The target is a bacterial Hcy-binding domain-containing protein.

Target sequence: MNSNFRDLLKTKEPIIFDGAMGTSLQSAGLPLGTAPEEWNLSHPERVRRVHISYVETGVDVIETNTFGANRVKLEKYKLGRMIDEINRKGVQIARQASSSCLVGASVGPLGVLIEPRGDFSQDEAFLAFKEQIEAL

Starting binder: QFPDVELALVVEEDDDGTPVLKLEVRVGGKEFSVEFPFVSDFFNVVILYDDDDPNDFVLVVKDGDSVVAFVFDGDDDDDVEVRVLDFRVVFR

Nothing here was measured in the lab; all structures and binding effects are computational predictions.

Round 1 made Asp73Glu in binder strand 6 and Val90Arg in strand 8. Asp73 had only grazed target Arg6, while Val90 had paired its backbone with target Gly19 and rested against Tyr54, Thr57 and Val59. The result was a predicted gain, and this became the running best. Glu73 formed a salt bridge with target Arg6, probably thanks to its extra reach. Arg90 made backbone hydrogen bonds to target Ile15 and Phe17, suggesting a shift in strand register. Either change could have been responsible.

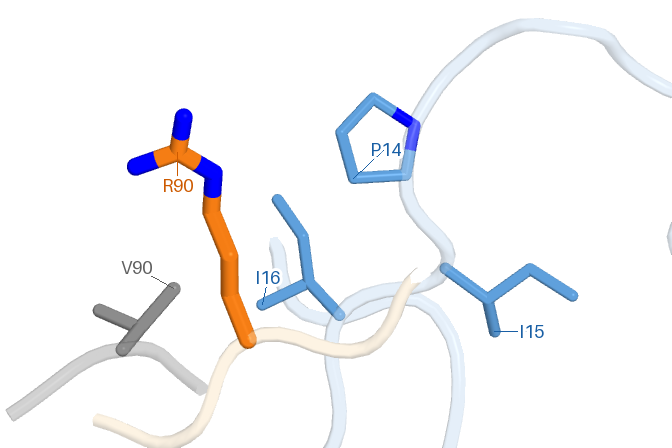
Val90Arg near target Pro14, Ile15 and Ile16, with the old binder overlaid on the new pose (old side chain gray, new orange, target blue). Throughout, dashed lines are the polar contacts of just the one model drawn; the text counts only contacts that most of the models share.

Round 2 tried Leu7Gln in strand 1 and Val45Ala in strand 4. Leu7 had nestled against target Phe129 and Ile133, and Val45 had shared a backbone hydrogen bond with target Val107. Predicted binding was sharply reduced, and the complex could not be modelled reliably. Alanine can still make backbone bonds, so I suspect the polar glutamine on a hydrophobic patch.

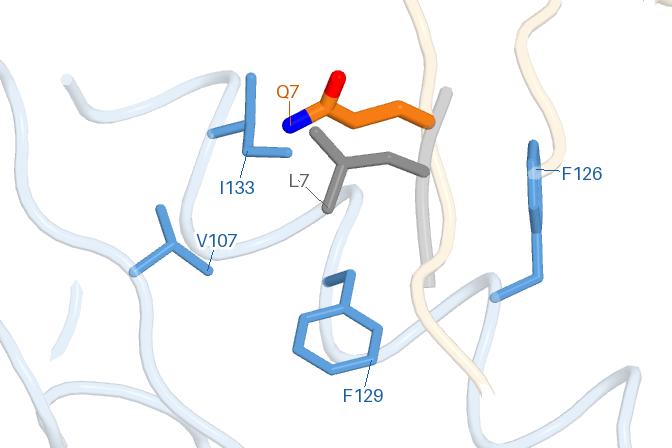
Leu7Gln with target Val107, Phe126, Phe129 and Ile133.

Round 3 combined Ala8Leu, Val11Asn and Glu12Asp in strand 1 with Leu48Ile in strand 4. On the target, Ala8 had touched helical Ala125, Phe126 and Phe129, Val11 had skimmed the loop around Leu113, Glu12 had met Ile114, and Leu48 had met Phe5. This was a poorer predicted binder. Leu8 traded target Phe129 for Gln122, Asp12 left target Ile114 for a salt bridge with Arg117, and the other two sites changed little. Lost nonpolar contact may have outweighed the new charge pair.

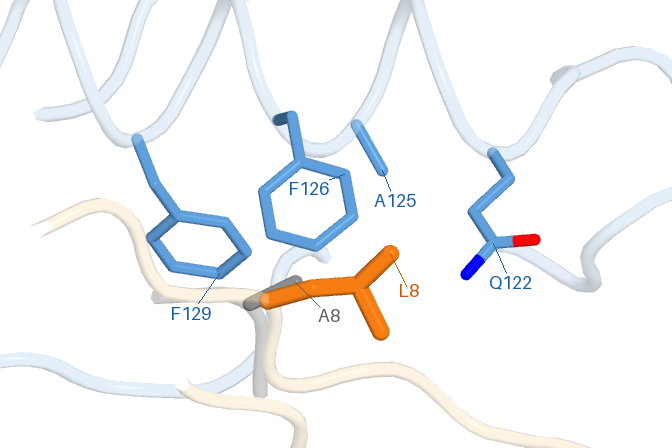
Ala8Leu with target Gln122, Ala125, Phe126 and Phe129.

Round 4 paired Lys62Ala in strand 5 with Arg90Ile. Lys62 had formed a salt bridge with target Glu63, and Arg90 had bonded to the backbone of target Ile15 and Phe17. The predicted loss was large, leaving no trustworthy pose. Removing the charge pair or disturbing the strand pairing could each explain it.

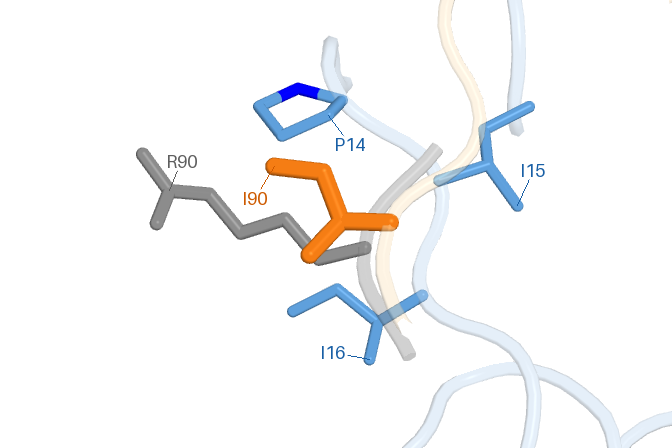
Arg90Ile beside target Pro14, Ile15 and Ile16.

Round 5 put Ala8Leu with Glu24Val in strand 2. Ala8 had faced the target helix carrying Phe126, and Glu24 had touched that ring and hydrogen-bonded to target Gln122. Predicted binding was essentially unchanged, so the running best stood. Leu8 again swapped target Phe129 for Gln122, while Val24 kept the ring contact without the hydrogen bond. That hints that Ala8Leu alone did not explain round 3.

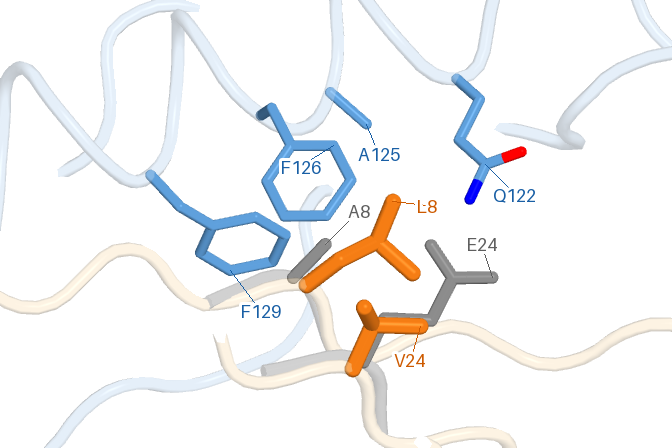
Ala8Leu and Glu24Val with target Gln122, Ala125, Phe126 and Phe129.

Round 6 tested Leu7Arg and the loop edit Phe87Met. Leu7 had sat on target Phe129 and Ile133, and Phe87 on target Leu9 and Ile15. The modelled interaction got much weaker. Arg7 hardly reached the target, neighbouring binder Ala8 lost much of its packing, and Met87 kept only target Leu9. As in round 2, a polar residue at position 7 seemed ill suited to its greasy surroundings.

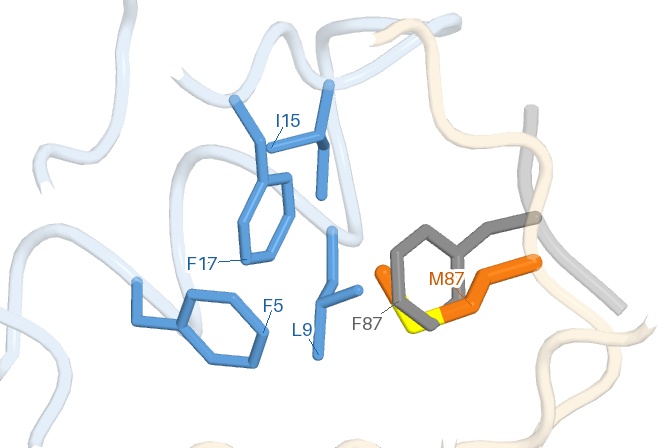
Phe87Met with target Phe5, Leu9, Ile15 and Phe17.

Round 7 introduced Leu9Pro in strand 1 and Glu73Gly. Binder Leu9 had contacted target Gly108 and Phe129, and Glu73 had paired with target Arg6. Together they were predicted to be harmful. Pro9 retained only target Phe129, and the salt bridge vanished. Proline lacks a backbone NH and glycine is very flexible, so both may also have unsettled their strands.

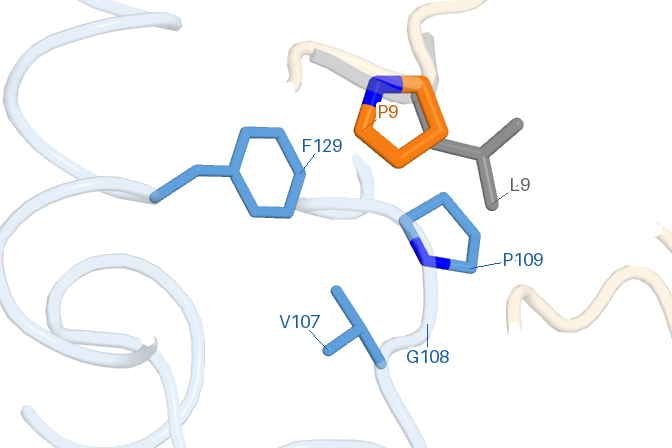
Leu9Pro with target Val107, Gly108, Pro109 and Phe129.

Round 8 made Glu24Arg, Phe72Glu in strand 6, and the loop edits Asp50Asn and Leu85Arg. Glu24 had engaged target Gln122 and Phe126, Asp50 target Phe5, and Leu85 target Leu9, while Phe72 had no consistent partner. The set was predicted to be harmless, but offered no gain and was not kept. Arg24 and Asn50 held the same partners, Glu72 paired with target Arg6, and Arg85 lost contact. The new salt bridge may have offset the lost packing.

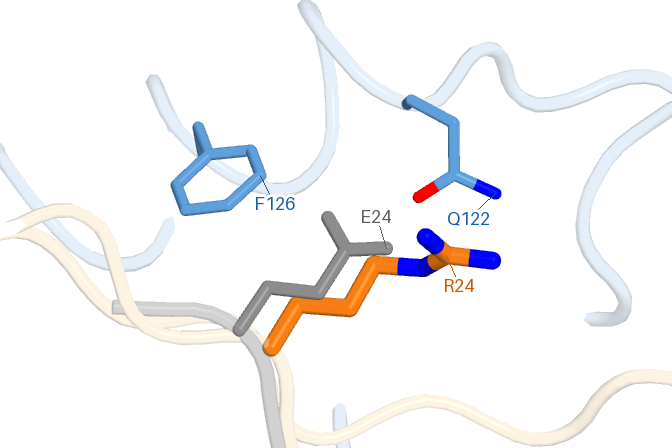
Glu24Arg with target Gln122 and Phe126.

Round 9 tried Arg26Ile in strand 2 and Val89Ala in strand 8. Arg26 had formed a salt bridge with target Asp123 and leaned on Phe126, and Val89 had touched target Phe17. A predicted loss followed. Ala89 still reached its partner but Ile26 reached neither of arginine's, so losing the long, charged side chain is a plausible cause.

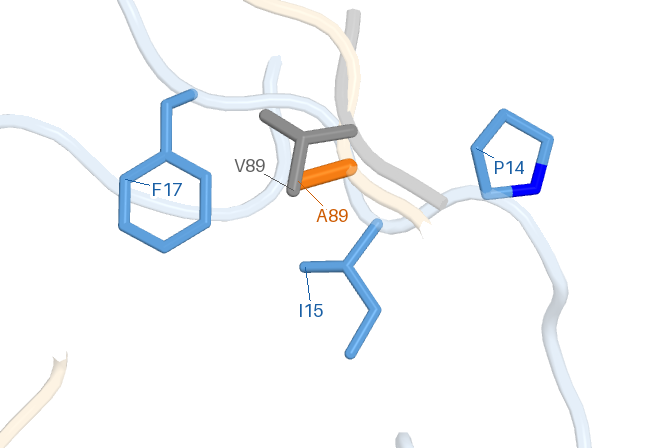
Val89Ala with target Pro14, Ile15 and Phe17.

Round 10 combined Leu9Lys and Lys62Tyr, replacing the leucine against target Gly108 and Phe129 and the lysine paired with target Glu63. This was a far poorer predicted binder, with no dependable placement on the target. It put a charge into a nonpolar contact and removed one from a salt bridge, and either could have been costly.

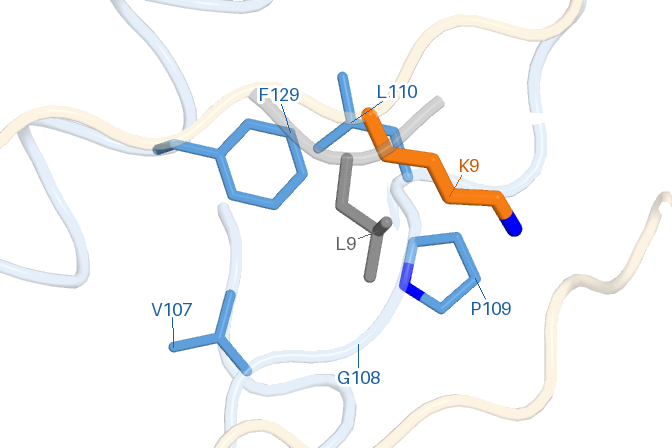
Leu9Lys, overlaid on the earlier pose, with target Val107, Gly108, Pro109, Leu110 and Phe129.

Round 11 made Phe38Lys in a loop and Arg92Gln at the C-terminus. Phe38 had no lasting target contact, while Arg92 had lain against target Tyr54, Thr57 and Val59, hydrogen-bonding to the threonine. Predicted binding was improved, and both edits joined the running best. Gln92 contacted target Ile16, Tyr54 and Val59 and added a backbone bond to Phe17. Extended strand pairing is the likely benefit, though an indirect effect of Lys38 remains possible.

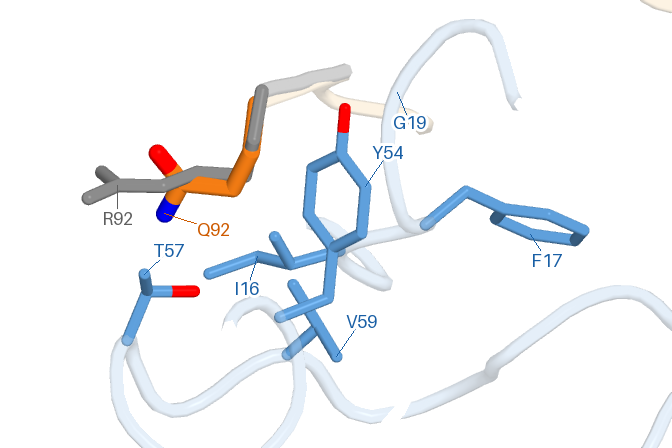
Arg92Gln with target Ile16, Phe17, Gly19, Tyr54, Thr57 and Val59.

Round 12 tested Ala8Met and Leu48Phe. Ala8 had touched target Phe126 and Phe129, and Leu48 had only brushed target Phe5, Val61, Val103 and Gly104. The modelled interaction stayed about as strong, and neither edit was kept. Met8 added target Gln122 and Ala125, and Phe48 pressed against the leucine's neighbours plus target Phe17. Losses elsewhere, including binder Tyr49's hydrogen bond to target Arg95, may have cancelled the extra packing.

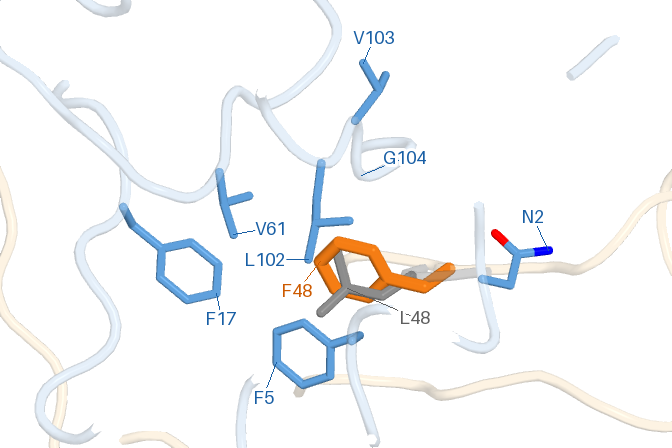
Leu48Phe among target Phe5, Phe17, Val61, Val103 and Gly104.

Round 13 brought together Leu7Phe, Ala8Met and, in strand 6, Val71Asp and Phe72Ile. Leu7 and Ala8 had covered target Phe126, Phe129 and Ile133, Val71 had grazed target Leu9, and Phe72 had no regular partner. The combination was predicted to be helpful and became the running best. Phe7 spanned target Val107 and Ile133, Met8 added target Gln122, Asp71 formed a salt bridge with target Arg6, and Ile72 stayed uninvolved. Fuller hydrophobic packing and another acid beside that arginine both make sense, but their contributions cannot be separated.

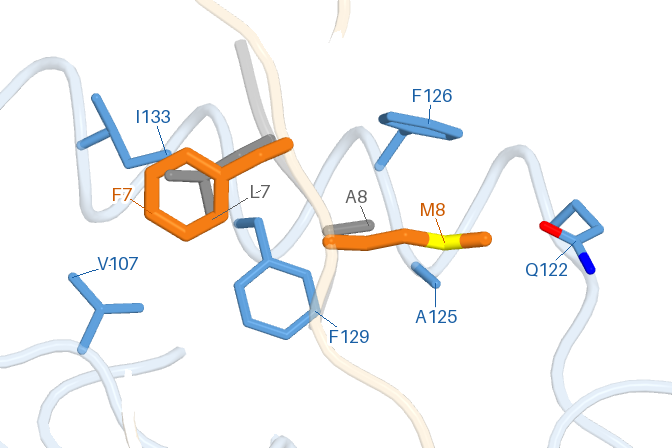
Leu7Phe and Ala8Met with target Val107, Gln122, Ala125, Phe126, Phe129 and Ile133.

Round 14 paired Leu48Phe with Phe91Asn in strand 8. Leu48 had contacted target Phe5 and Gly104, and Phe91 target Phe17. Predicted binding was reduced. Phe48 made the same broad contacts as in round 12, whereas Asn91 scarcely touched the target. Giving up the contact between aromatic rings seems the likelier cause.

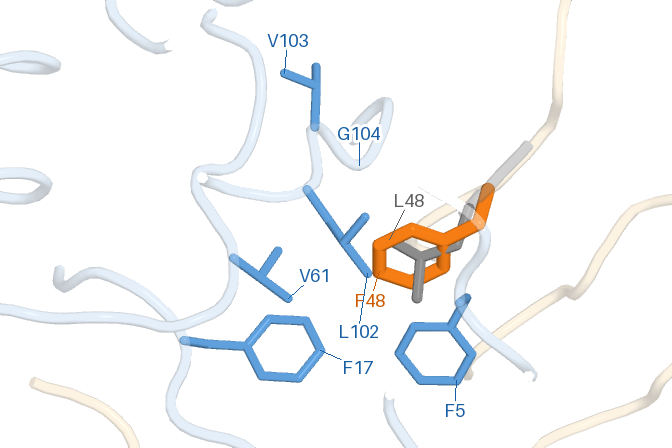
Leu48Phe with target Phe5, Phe17, Val61, Leu102, Val103 and Gly104.

Round 15 tried Asn44His in strand 4 and Asp56Glu in strand 5. Asn44 had hydrogen-bonded to target Glu63 and Ser106 while touching Phe67, and Asp56 had paired with target Arg6. The modelled interaction got weaker. Glu56 preserved the salt bridge, but His44 lost the bond to target Ser106. The compact amide probably fitted that polar site better than a ring.

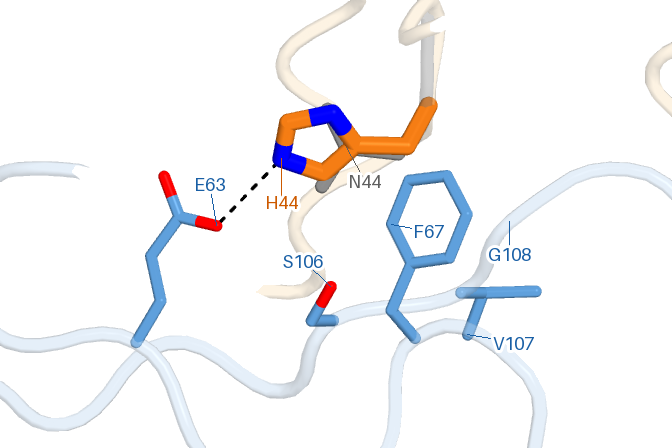
Asn44His with target Glu63, Phe67, Ser106, Val107 and Gly108.

Round 16 made Glu6Gly, Phe7Tyr and Val10Leu in strand 1, plus Phe87Tyr. On the target, Glu6 had touched Phe126 and paired with Lys130, Phe7 had met Val107 and Ile133, Val10 had met Ile114, and Phe87 had lain among Phe5, Leu9, Glu13 and Ile15. A large predicted loss resulted. Gly6 lost the salt bridge, Tyr7 lost target Val107 and Tyr87 lost target Glu13, although Leu10 added target Gln122. A floppier strand and hydroxyls in nonpolar sites may both have hurt.

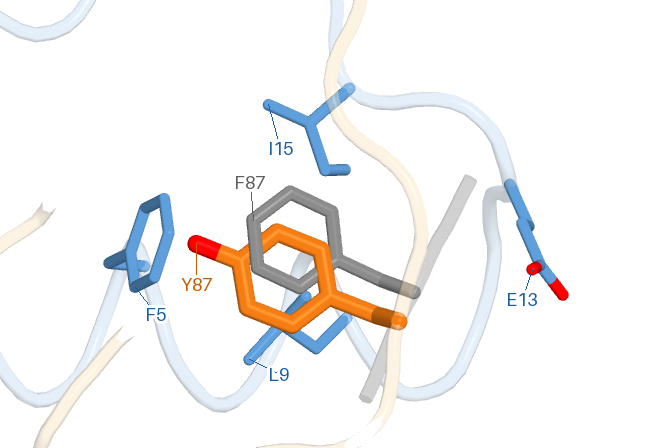
Phe87Tyr with target Phe5, Leu9, Glu13 and Ile15.

Round 17 combined Glu13Gln in strand 1, Ile47Glu in strand 4, and Val60Ile and Lys62Arg in strand 5. Binder Glu13 had touched target Arg117, Val60 had skimmed target Phe17, and Lys62 had paired with target Glu63. Ile47 had bonded to the backbone of target Ala105 and rested on Val107 and Ile133. The set was predicted to be very harmful. Gln13 and Arg62 kept their partners and Ile60 gained packing, but Glu47 retained only its backbone bond. Placing a carboxylate in a hydrophobic site was probably the main penalty.

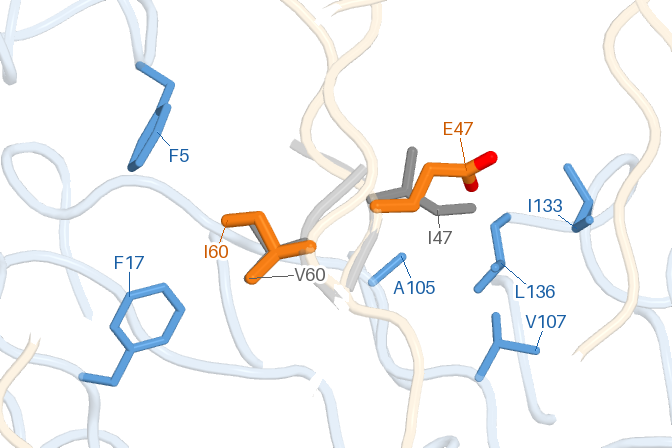
Ile47Glu and Val60Ile with target Phe5, Phe17, Ala105, Val107, Ile133 and Leu136.

Round 18 tested Phe43Ala in strand 4 and Phe70Leu in strand 6. Phe43 had lain against target Pro109, while Phe70 had no stable contact. The variant was a poorer predicted binder. Ala43 only grazed the target loop and Leu70 remained unengaged, pointing to the lost aromatic-proline packing, although effects on the binder's fold are possible.

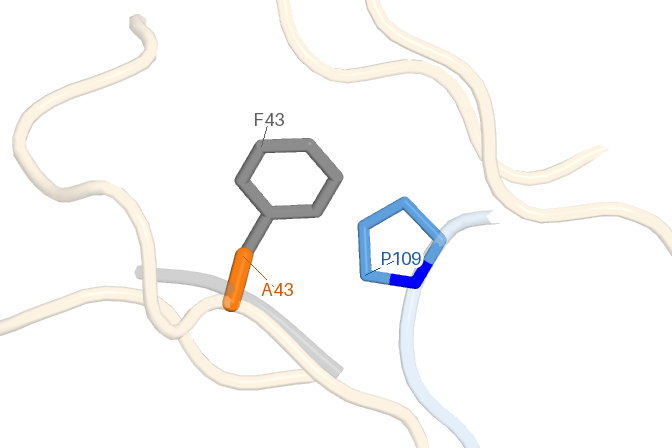
Phe43Ala beside target Pro109.

Round 19 made Arg26Val, the loop edit Phe42Tyr, Ile47Glu and Gln92Phe. Arg26 had touched target Phe126, Phe42 target Phe67, and Ile47 target Val107 and Ile133. Gln92 had bonded to target Phe17 and contacted Asp18, Tyr54, Thr57 and Val59. Predicted binding was greatly reduced. Phe92 preserved its contacts, but Val26 and Tyr42 disengaged and Glu47 again lost its packing. This fits the suspicion about charge at position 47 without isolating it.

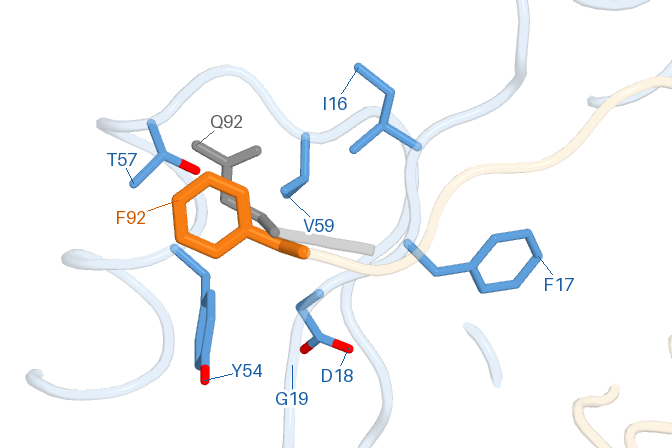
Gln92Phe with target Ile16, Phe17, Asp18, Gly19, Tyr54, Thr57 and Val59.

The best design overall came from round 13 and carried Leu7Phe, Ala8Met, Phe38Lys, Val71Asp, Phe72Ile, Asp73Glu, Val90Arg and Arg92Gln. It was a far better predicted binder than the start, with a confidently modelled interface.

Final binder: QFPDVEFMLVVEEDDDGTPVLKLEVRVGGKEFSVEFPKVSDFFNVVILYDDDDPNDFVLVVKDGDSVVAFDIEGDDDDDVEVRVLDFRVRFQ

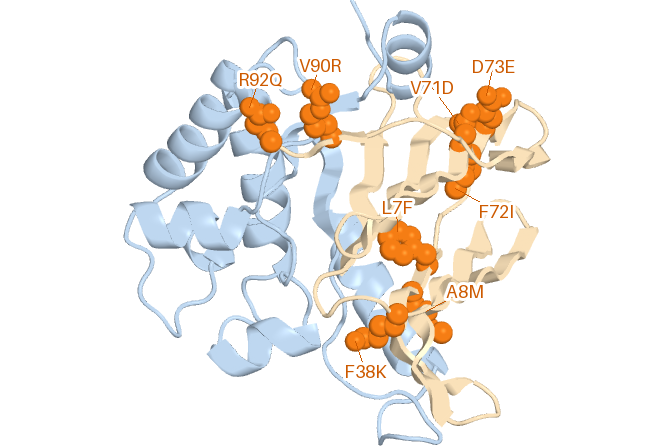
The final complex, with the target pale blue, the binder pale orange and side chains that differ from the start as orange spheres.

For this target, the predictions favor backbone pairing in two places: binder positions 45 and 47 with target Val107 and Ala105, and positions 88, 90 and 92 with target Ile15 and Phe17. Around these they favor hydrophobic side chains, with Phe7 and Ile47 against target Val107 and Ile133, a nonpolar residue at 8 against target Phe126, and phenylalanines at 43, 87 and 91 against target Pro109, Ile15 and Phe17 respectively. The preferred polar contacts are acids at 56, 71 and 73 around target Arg6, Lys62 opposite target Glu63, and Asn44 bridging target Glu63 and Ser106.

The predictions argue against polar or charged residues at binder positions 7 and 47, proline or lysine at 9, glycine in the contacting strands, and trimming away the interface aromatics, Arg26 or Lys62. Extra bulk at 48 added contacts without a predicted gain. Since every round changed several residues, these preferences for individual positions remain inferences.